Researcher: A loop arginine ringed by antibody carboxylates stands out at this site on molybdopterin-guanine dinucleotide biosynthesis protein B, from Acidobacteriota.

The target: MRIIVGGLGRKTGKTTLVCRIIALSRDRQWTAVKISHHQPPGGAPYSLQADDAAGDTRRFREAGAHRTFWLQGDLASALPDLKALLADTPNWIVESGAALRHLEHDFALLAVDPAHIEDEKVLGLLDRGEVDG

The starting antibody Fv: VH: QVQLQESGAEVMKPGASVKISCKATGYSFLDYDMEWVKQRPGHGLEWIGEILLLFGVSYYNEKFKGKATFTADTSSNTAYMQLSSLTSEDSAVYYCARSGEGMDYWGQGTTLTVSS VL: DIELTQSPATLSVTPGDSVSLSCRASQSIGNDLHWYQQKSHESPRLLIKYATQSESGIPSRFSGSGSGTDFTLSINSVETEDFGMYFCQQDKSYPDTFGGGTKLEIK

Modeller: That is the target's Arg10, salt-bridged to heavy-chain Glu35, heavy-chain Glu50 and light-chain Asp96. Every structure and outcome here is a computed prediction, with no binding measured. Numbering runs sequentially along each chain, and residues without a chain label are the target's.

Researcher: Assume we mutate heavy-chain glycine 56 to aspartate, in CDR-H2. Is binding predicted to drop?

Modeller: No, it is predicted to stay about level. The glycine has no steady contact, while the aspartate forms a salt bridge with Lys121. The bridge may only repay the cost of taking both charges out of water. We keep glycine.

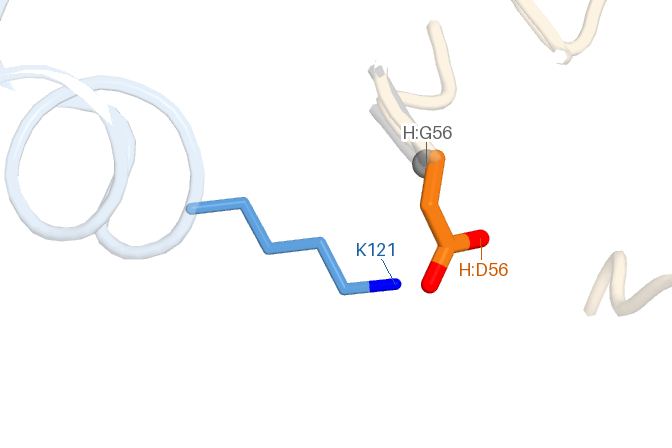
Heavy-chain glycine 56 to aspartate beside Lys121, with the old residue gray, the new one orange and the target blue. Each close-up shows one of several predicted models, with close polar atoms joined by dashes; the text counts only contacts that most of the models share.

Researcher: Is a candidate with heavy-chain serine 28 to glutamate and light-chain lysine 92 to glutamine a stronger predicted binder?

Modeller: Yes, stronger, and it becomes the working design. In CDR-H1, a hydrogen bond to the helical Arg101 becomes a salt bridge. The CDR-L3 lysine only grazes Lys11, and the glutamine grazes Arg10 and Lys11. Both mutations plausibly suit this positively charged surface, but their shares can't be separated.

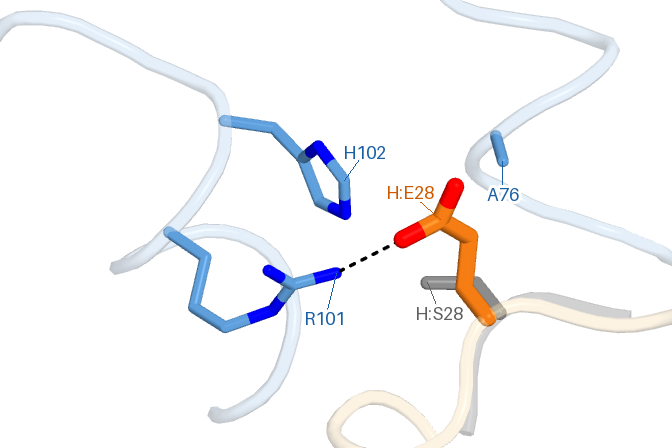
Heavy-chain serine 28 to glutamate, with Ala76, Arg101 and His102.

Researcher: With heavy-chain aspartate 31 to glutamine and heavy-chain leucine 54 to arginine, is modelled binding tighter or looser?

Modeller: Far looser. The aspartate bridges to Arg101, hydrogen-bonds to His102 and rests against Ala98, while the leucine lies against Leu100 and Arg101. This candidate can't be placed reliably, so its contacts are unknown. Removing an acid and adding a positive charge near Arg101 could both hurt.

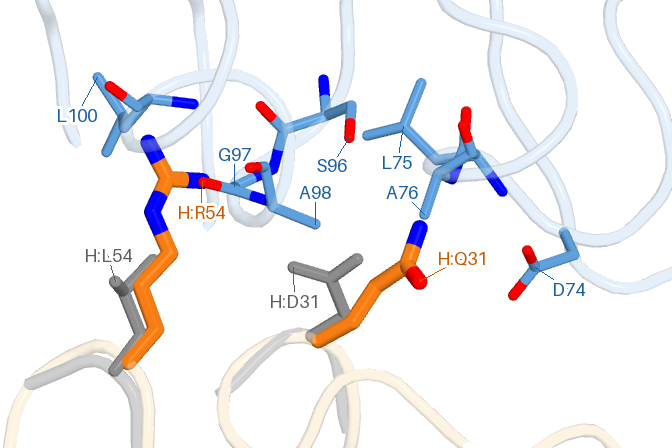
Heavy-chain aspartate 31 to glutamine and leucine 54 to arginine, overlaid on the earlier pose near Asp74, Ala98 and Leu100.

Researcher: Suppose we take heavy-chain glutamate 101 to glycine, in CDR-H3. Does predicted binding fall?

Modeller: No, it rises sharply, and we carry the glycine forward. The glutamate lies against His37 and His38 and hydrogen-bonds to His38, whereas glycine only brushes His37. But light-chain Lys49 now bonds to the His37 backbone and touches Gln39, and light-chain Tyr50 meets His38. Removing the side chain seems to let this loop settle against the light chain, outweighing two lost contacts at Arg10.

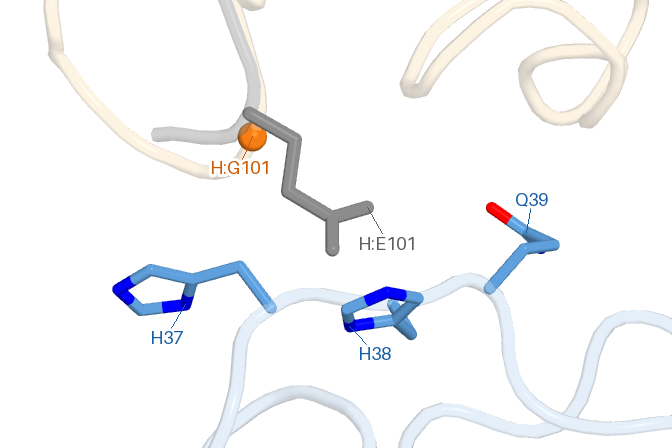
Heavy-chain glutamate 101 to glycine, with His37, His38 and Gln39.

Researcher: Does light-chain tyrosine 94 to aspartate, in CDR-L3, give a stronger predicted binder than the working design?

Modeller: No, a weaker one. The ring covers Gly9 and Arg10, and the aspartate trades that for a salt bridge to Arg10. With three acidic partners already, the arginine may have little to gain from a fourth.

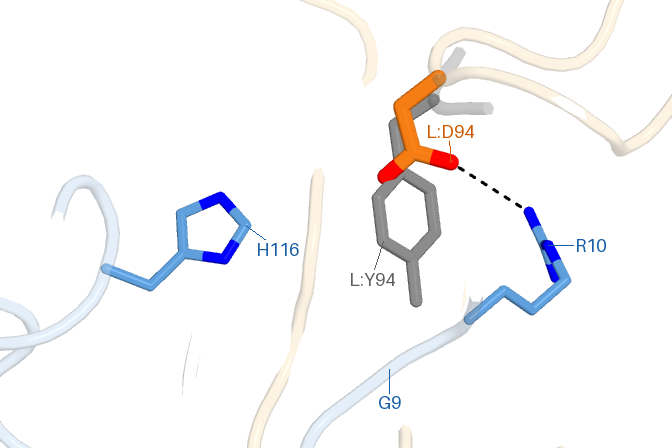
Light-chain tyrosine 94 to aspartate, with Gly9, Arg10 and His116.

Researcher: Tell me whether heavy-chain tyrosine 32 to histidine with heavy-chain phenylalanine 55 to tryptophan tightens or loosens predicted binding.

Modeller: It loosens it greatly. The tyrosine sits against His37 and hydrogen-bonds to Asp74; histidine loses the bond and hardly reaches His37. Tryptophan keeps the phenylalanine's contacts with Leu8, Leu100 and Leu110, adding Leu125 and Val131. The lost bond or crowding by the larger ring could be responsible.

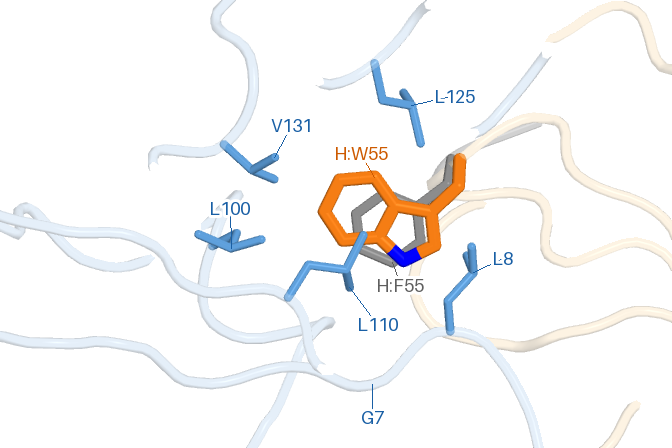
Heavy-chain phenylalanine 55 to tryptophan among Leu8, Leu100, Leu110, Leu125 and Val131.

Researcher: Assume heavy-chain leucine 30 to phenylalanine and heavy-chain tyrosine 32 to phenylalanine. Is binding expected to drop?

Modeller: Yes, it is predicted to drop. The new rings still meet Arg101 and His37 respectively, but without the tyrosine hydroxyl the Asp74 bond disappears. Heavy-chain Glu28 and heavy-chain Asp31 also lose their bridges to Arg101, so the pair seems to unsettle CDR-H1.

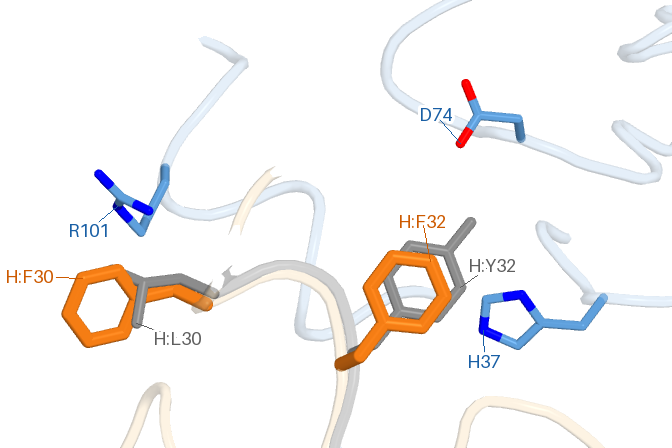
Heavy-chain leucine 30 and tyrosine 32, each to phenylalanine, with His37, Asp74 and Arg101.

Researcher: Is a candidate with light-chain glutamine 53 to glutamate and light-chain glutamate 55 to methionine, both in CDR-L2, predicted to be stronger?

Modeller: Yes, and it is the new working design. The new glutamate keeps the glutamine's contacts with His38 and Gln39, including a bond to the Gln39 backbone, and adds a hydrogen bond to His38. A carboxylate is a good acceptor for histidine, which may explain the gain. The methionine, like its predecessor, only skims Gln39, though it may contribute.

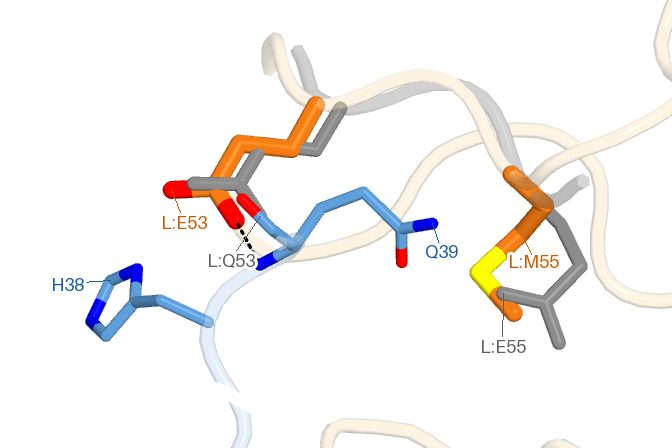
Light-chain glutamine 53 to glutamate and glutamate 55 to methionine, with His38 and Gln39.

Researcher: Do light-chain glutamate 53 to glutamine and light-chain tyrosine 94 to leucine make the modelled complex tighter or looser?

Modeller: Much looser. Glutamine gives up the His38 hydrogen bond, and leucine scarcely reaches Arg10, where the ring covers both it and Gly9. Two parts of the interface thin out together, so neither mutation can be singled out.

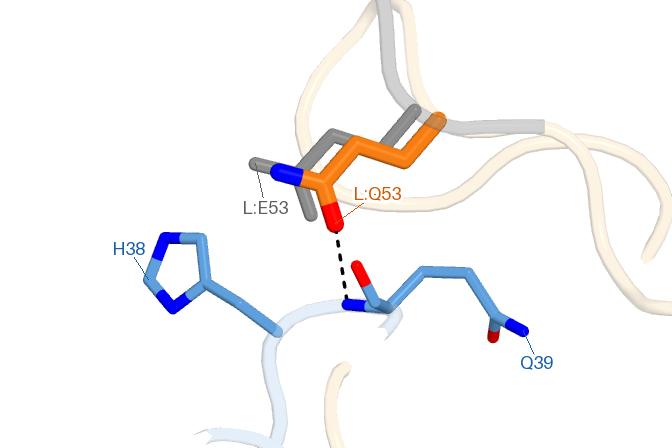
Light-chain glutamate 53 to glutamine, with His38 and Gln39.

Researcher: Say we introduce heavy-chain glycine 101 to glutamate and light-chain glutamate 53 to histidine. Does predicted binding decline?

Modeller: Yes, steeply. The restored CDR-H3 glutamate touches Ser36 and bonds to His38, but the histidine makes no lasting contact, and light-chain Lys49 lets go of Gln39. That fits the idea that this loop is better held by the light chain.

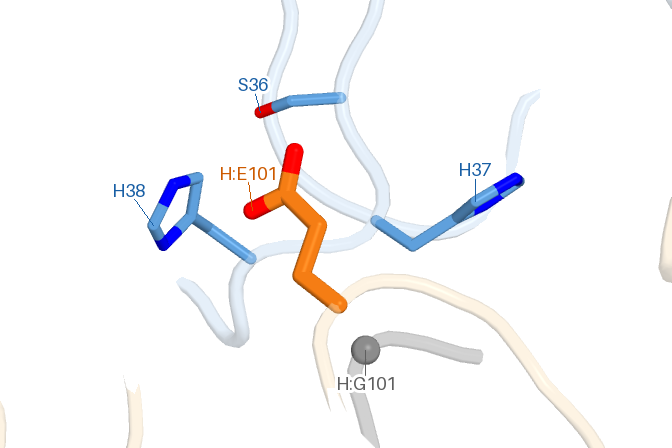
Heavy-chain glycine 101 to glutamate, with Ser36, His37 and His38.

Researcher: Is heavy-chain glycine 56 to tyrosine with heavy-chain serine 58 to isoleucine predicted to beat the working design?

Modeller: No, it is predicted to be weaker. By now the glycine's backbone hydrogen-bonds to Lys121. Tyrosine merely brushes that lysine, and heavy-chain Val57 loses it too. Neither serine nor isoleucine holds the target. Since aspartate is tolerated earlier, the trouble may be the ring's bulk or an indirect effect of the isoleucine.

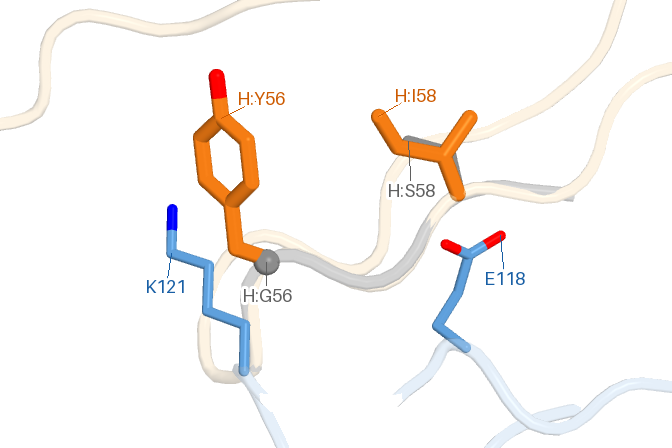
Heavy-chain glycine 56 to tyrosine and serine 58 to isoleucine, with Glu118 and Lys121.

Researcher: With light-chain tyrosine 94 to glutamate, is predicted binding tighter or looser?

Modeller: Neither; it is about the same, and we keep tyrosine. Glutamate abandons Gly9 and Arg10 and only grazes His116. The contacts don't explain why it fares better than aspartate, but the ring appears not to be essential.

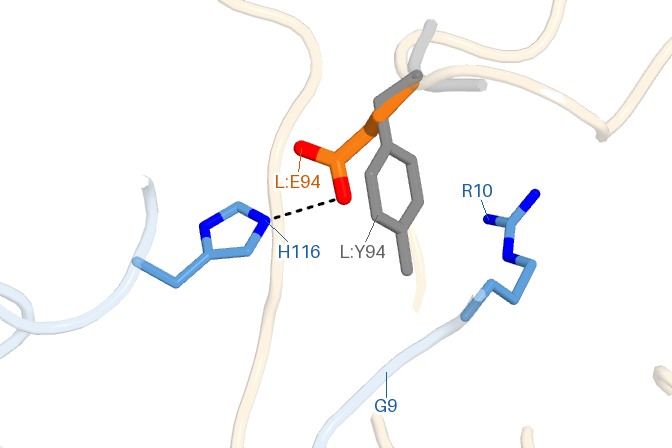
Light-chain tyrosine 94 to glutamate, with Gly9, Arg10 and His116.

Researcher: Assume heavy-chain aspartate 31 to leucine, by itself. Is a drop predicted?

Modeller: Yes, a large one. Leucine nestles against Leu75, Ala76 and Ala98, but forfeits the Arg101 salt bridge and the His102 hydrogen bond. As a lone mutation, it suggests that nonpolar contact cannot replace those polar links.

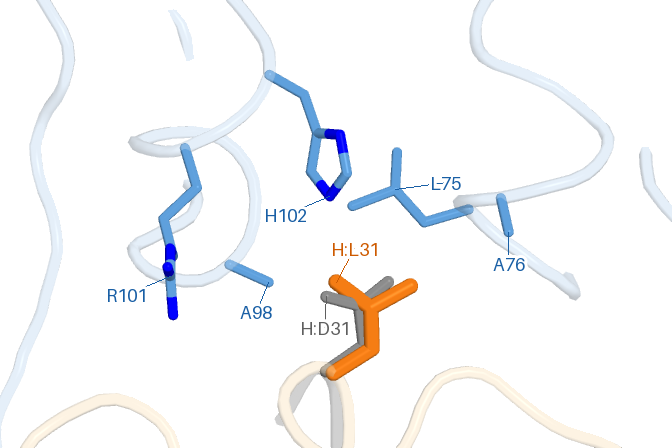
Heavy-chain aspartate 31 to leucine, with Leu75, Ala76, Ala98, Arg101 and His102.

Researcher: Is a candidate with light-chain aspartate 32 to valine and light-chain tyrosine 94 to serine a stronger binder in the predictions?

Modeller: No, weaker. The CDR-L1 salt bridge to Lys11 goes, as does the ring's cover over Gly9 and Arg10, and neither replacement holds the target. An uncompensated lysine is a plausible cost, though the serine may share the blame.

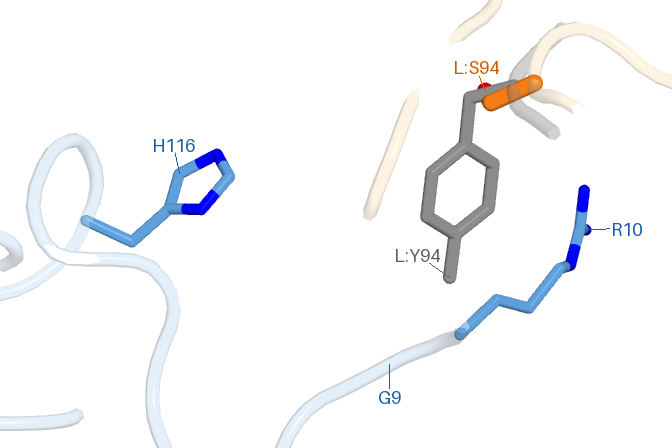
Light-chain tyrosine 94 to serine, with Gly9, Arg10 and His116.

Researcher: Would heavy-chain phenylalanine 55 to isoleucine with light-chain tyrosine 50 to serine be expected to bind more tightly or more loosely?

Modeller: Far more loosely, by prediction. The phenylalanine spans Leu8, Leu100, Leu110 and Leu125, while isoleucine reaches only Leu8 and Leu125. Serine hardly touches His38, where the tyrosine lies flush. Both probably leave gaps.

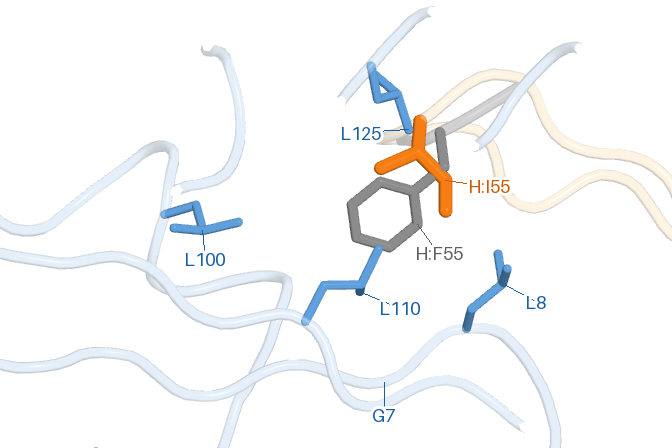
Heavy-chain phenylalanine 55 to isoleucine, with Leu8, Leu100, Leu110 and Leu125.

Researcher: Suppose we mutate heavy-chain glycine 101 to asparagine. Does predicted binding drop?

Modeller: Yes, it drops. Asparagine makes fuller contact with His37, but light-chain Lys49 loses its hydrogen bond to Gln39. Even a smaller, neutral side chain here seems to disturb the light chain's hold.

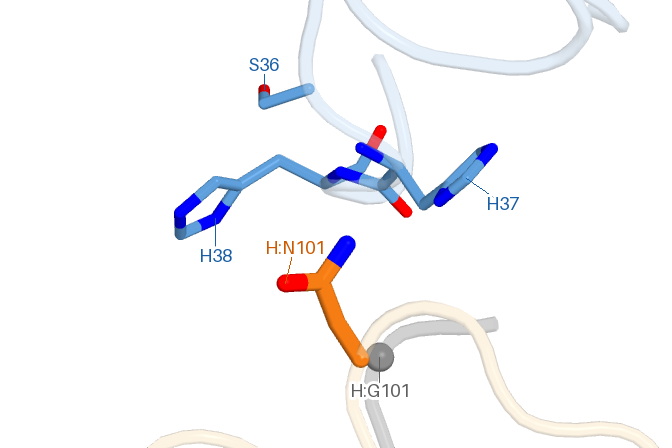
Heavy-chain glycine 101 to asparagine, with Ser36, His37 and His38.

Researcher: Which design comes out best overall?

Modeller: The working design, predicted to bind far better than the start, with a confidently modelled interface. Its heavy chain carries serine 28 to glutamate and glutamate 101 to glycine. Its light chain carries glutamine 53 to glutamate, glutamate 55 to methionine and lysine 92 to glutamine.

Its sequence: VH: QVQLQESGAEVMKPGASVKISCKATGYEFLDYDMEWVKQRPGHGLEWIGEILLLFGVSYYNEKFKGKATFTADTSSNTAYMQLSSLTSEDSAVYYCARSGGGMDYWGQGTTLTVSS VL: DIELTQSPATLSVTPGDSVSLSCRASQSIGNDLHWYQQKSHESPRLLIKYATESMSGIPSRFSGSGSGTDFTLSINSVETEDFGMYFCQQDQSYPDTFGGGTKLEIK

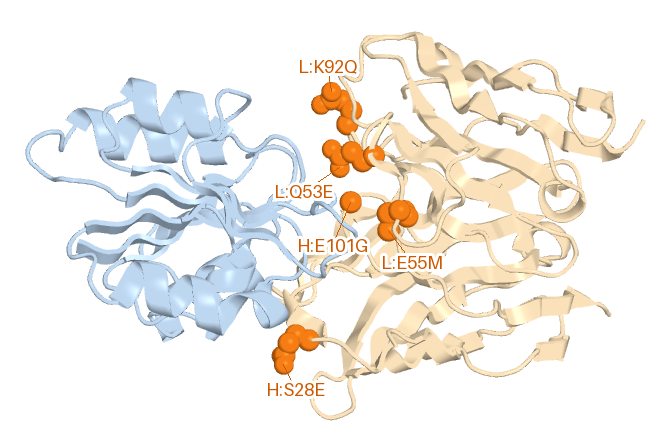
The final complex, with the target pale blue, the binder pale orange and the mutated side chains as orange spheres.

Researcher: What does this target want from a binder?

Modeller: The predictions favor well-placed acids: heavy-chain Asp31 and Glu28 at Arg101, light-chain Asp32 at Lys11, and light-chain Glu53 at His38. The three around Arg10 persist, though none is varied. They also favor heavy-chain Phe55 among the leucines, heavy-chain Tyr32 reaching Asp74 and light-chain Tyr50 against His38, though that evidence comes from paired mutations. The clearest gain is heavy-chain Gly101, which apparently leaves room for the light chain to grip His37 through Gln39.

They argue against glutamate or asparagine in that glycine's place, against losing the acid at heavy-chain 31, and probably against resizing heavy-chain Phe55. Extra salt bridges to Lys121 or the already surrounded Arg10 bring no predicted gain.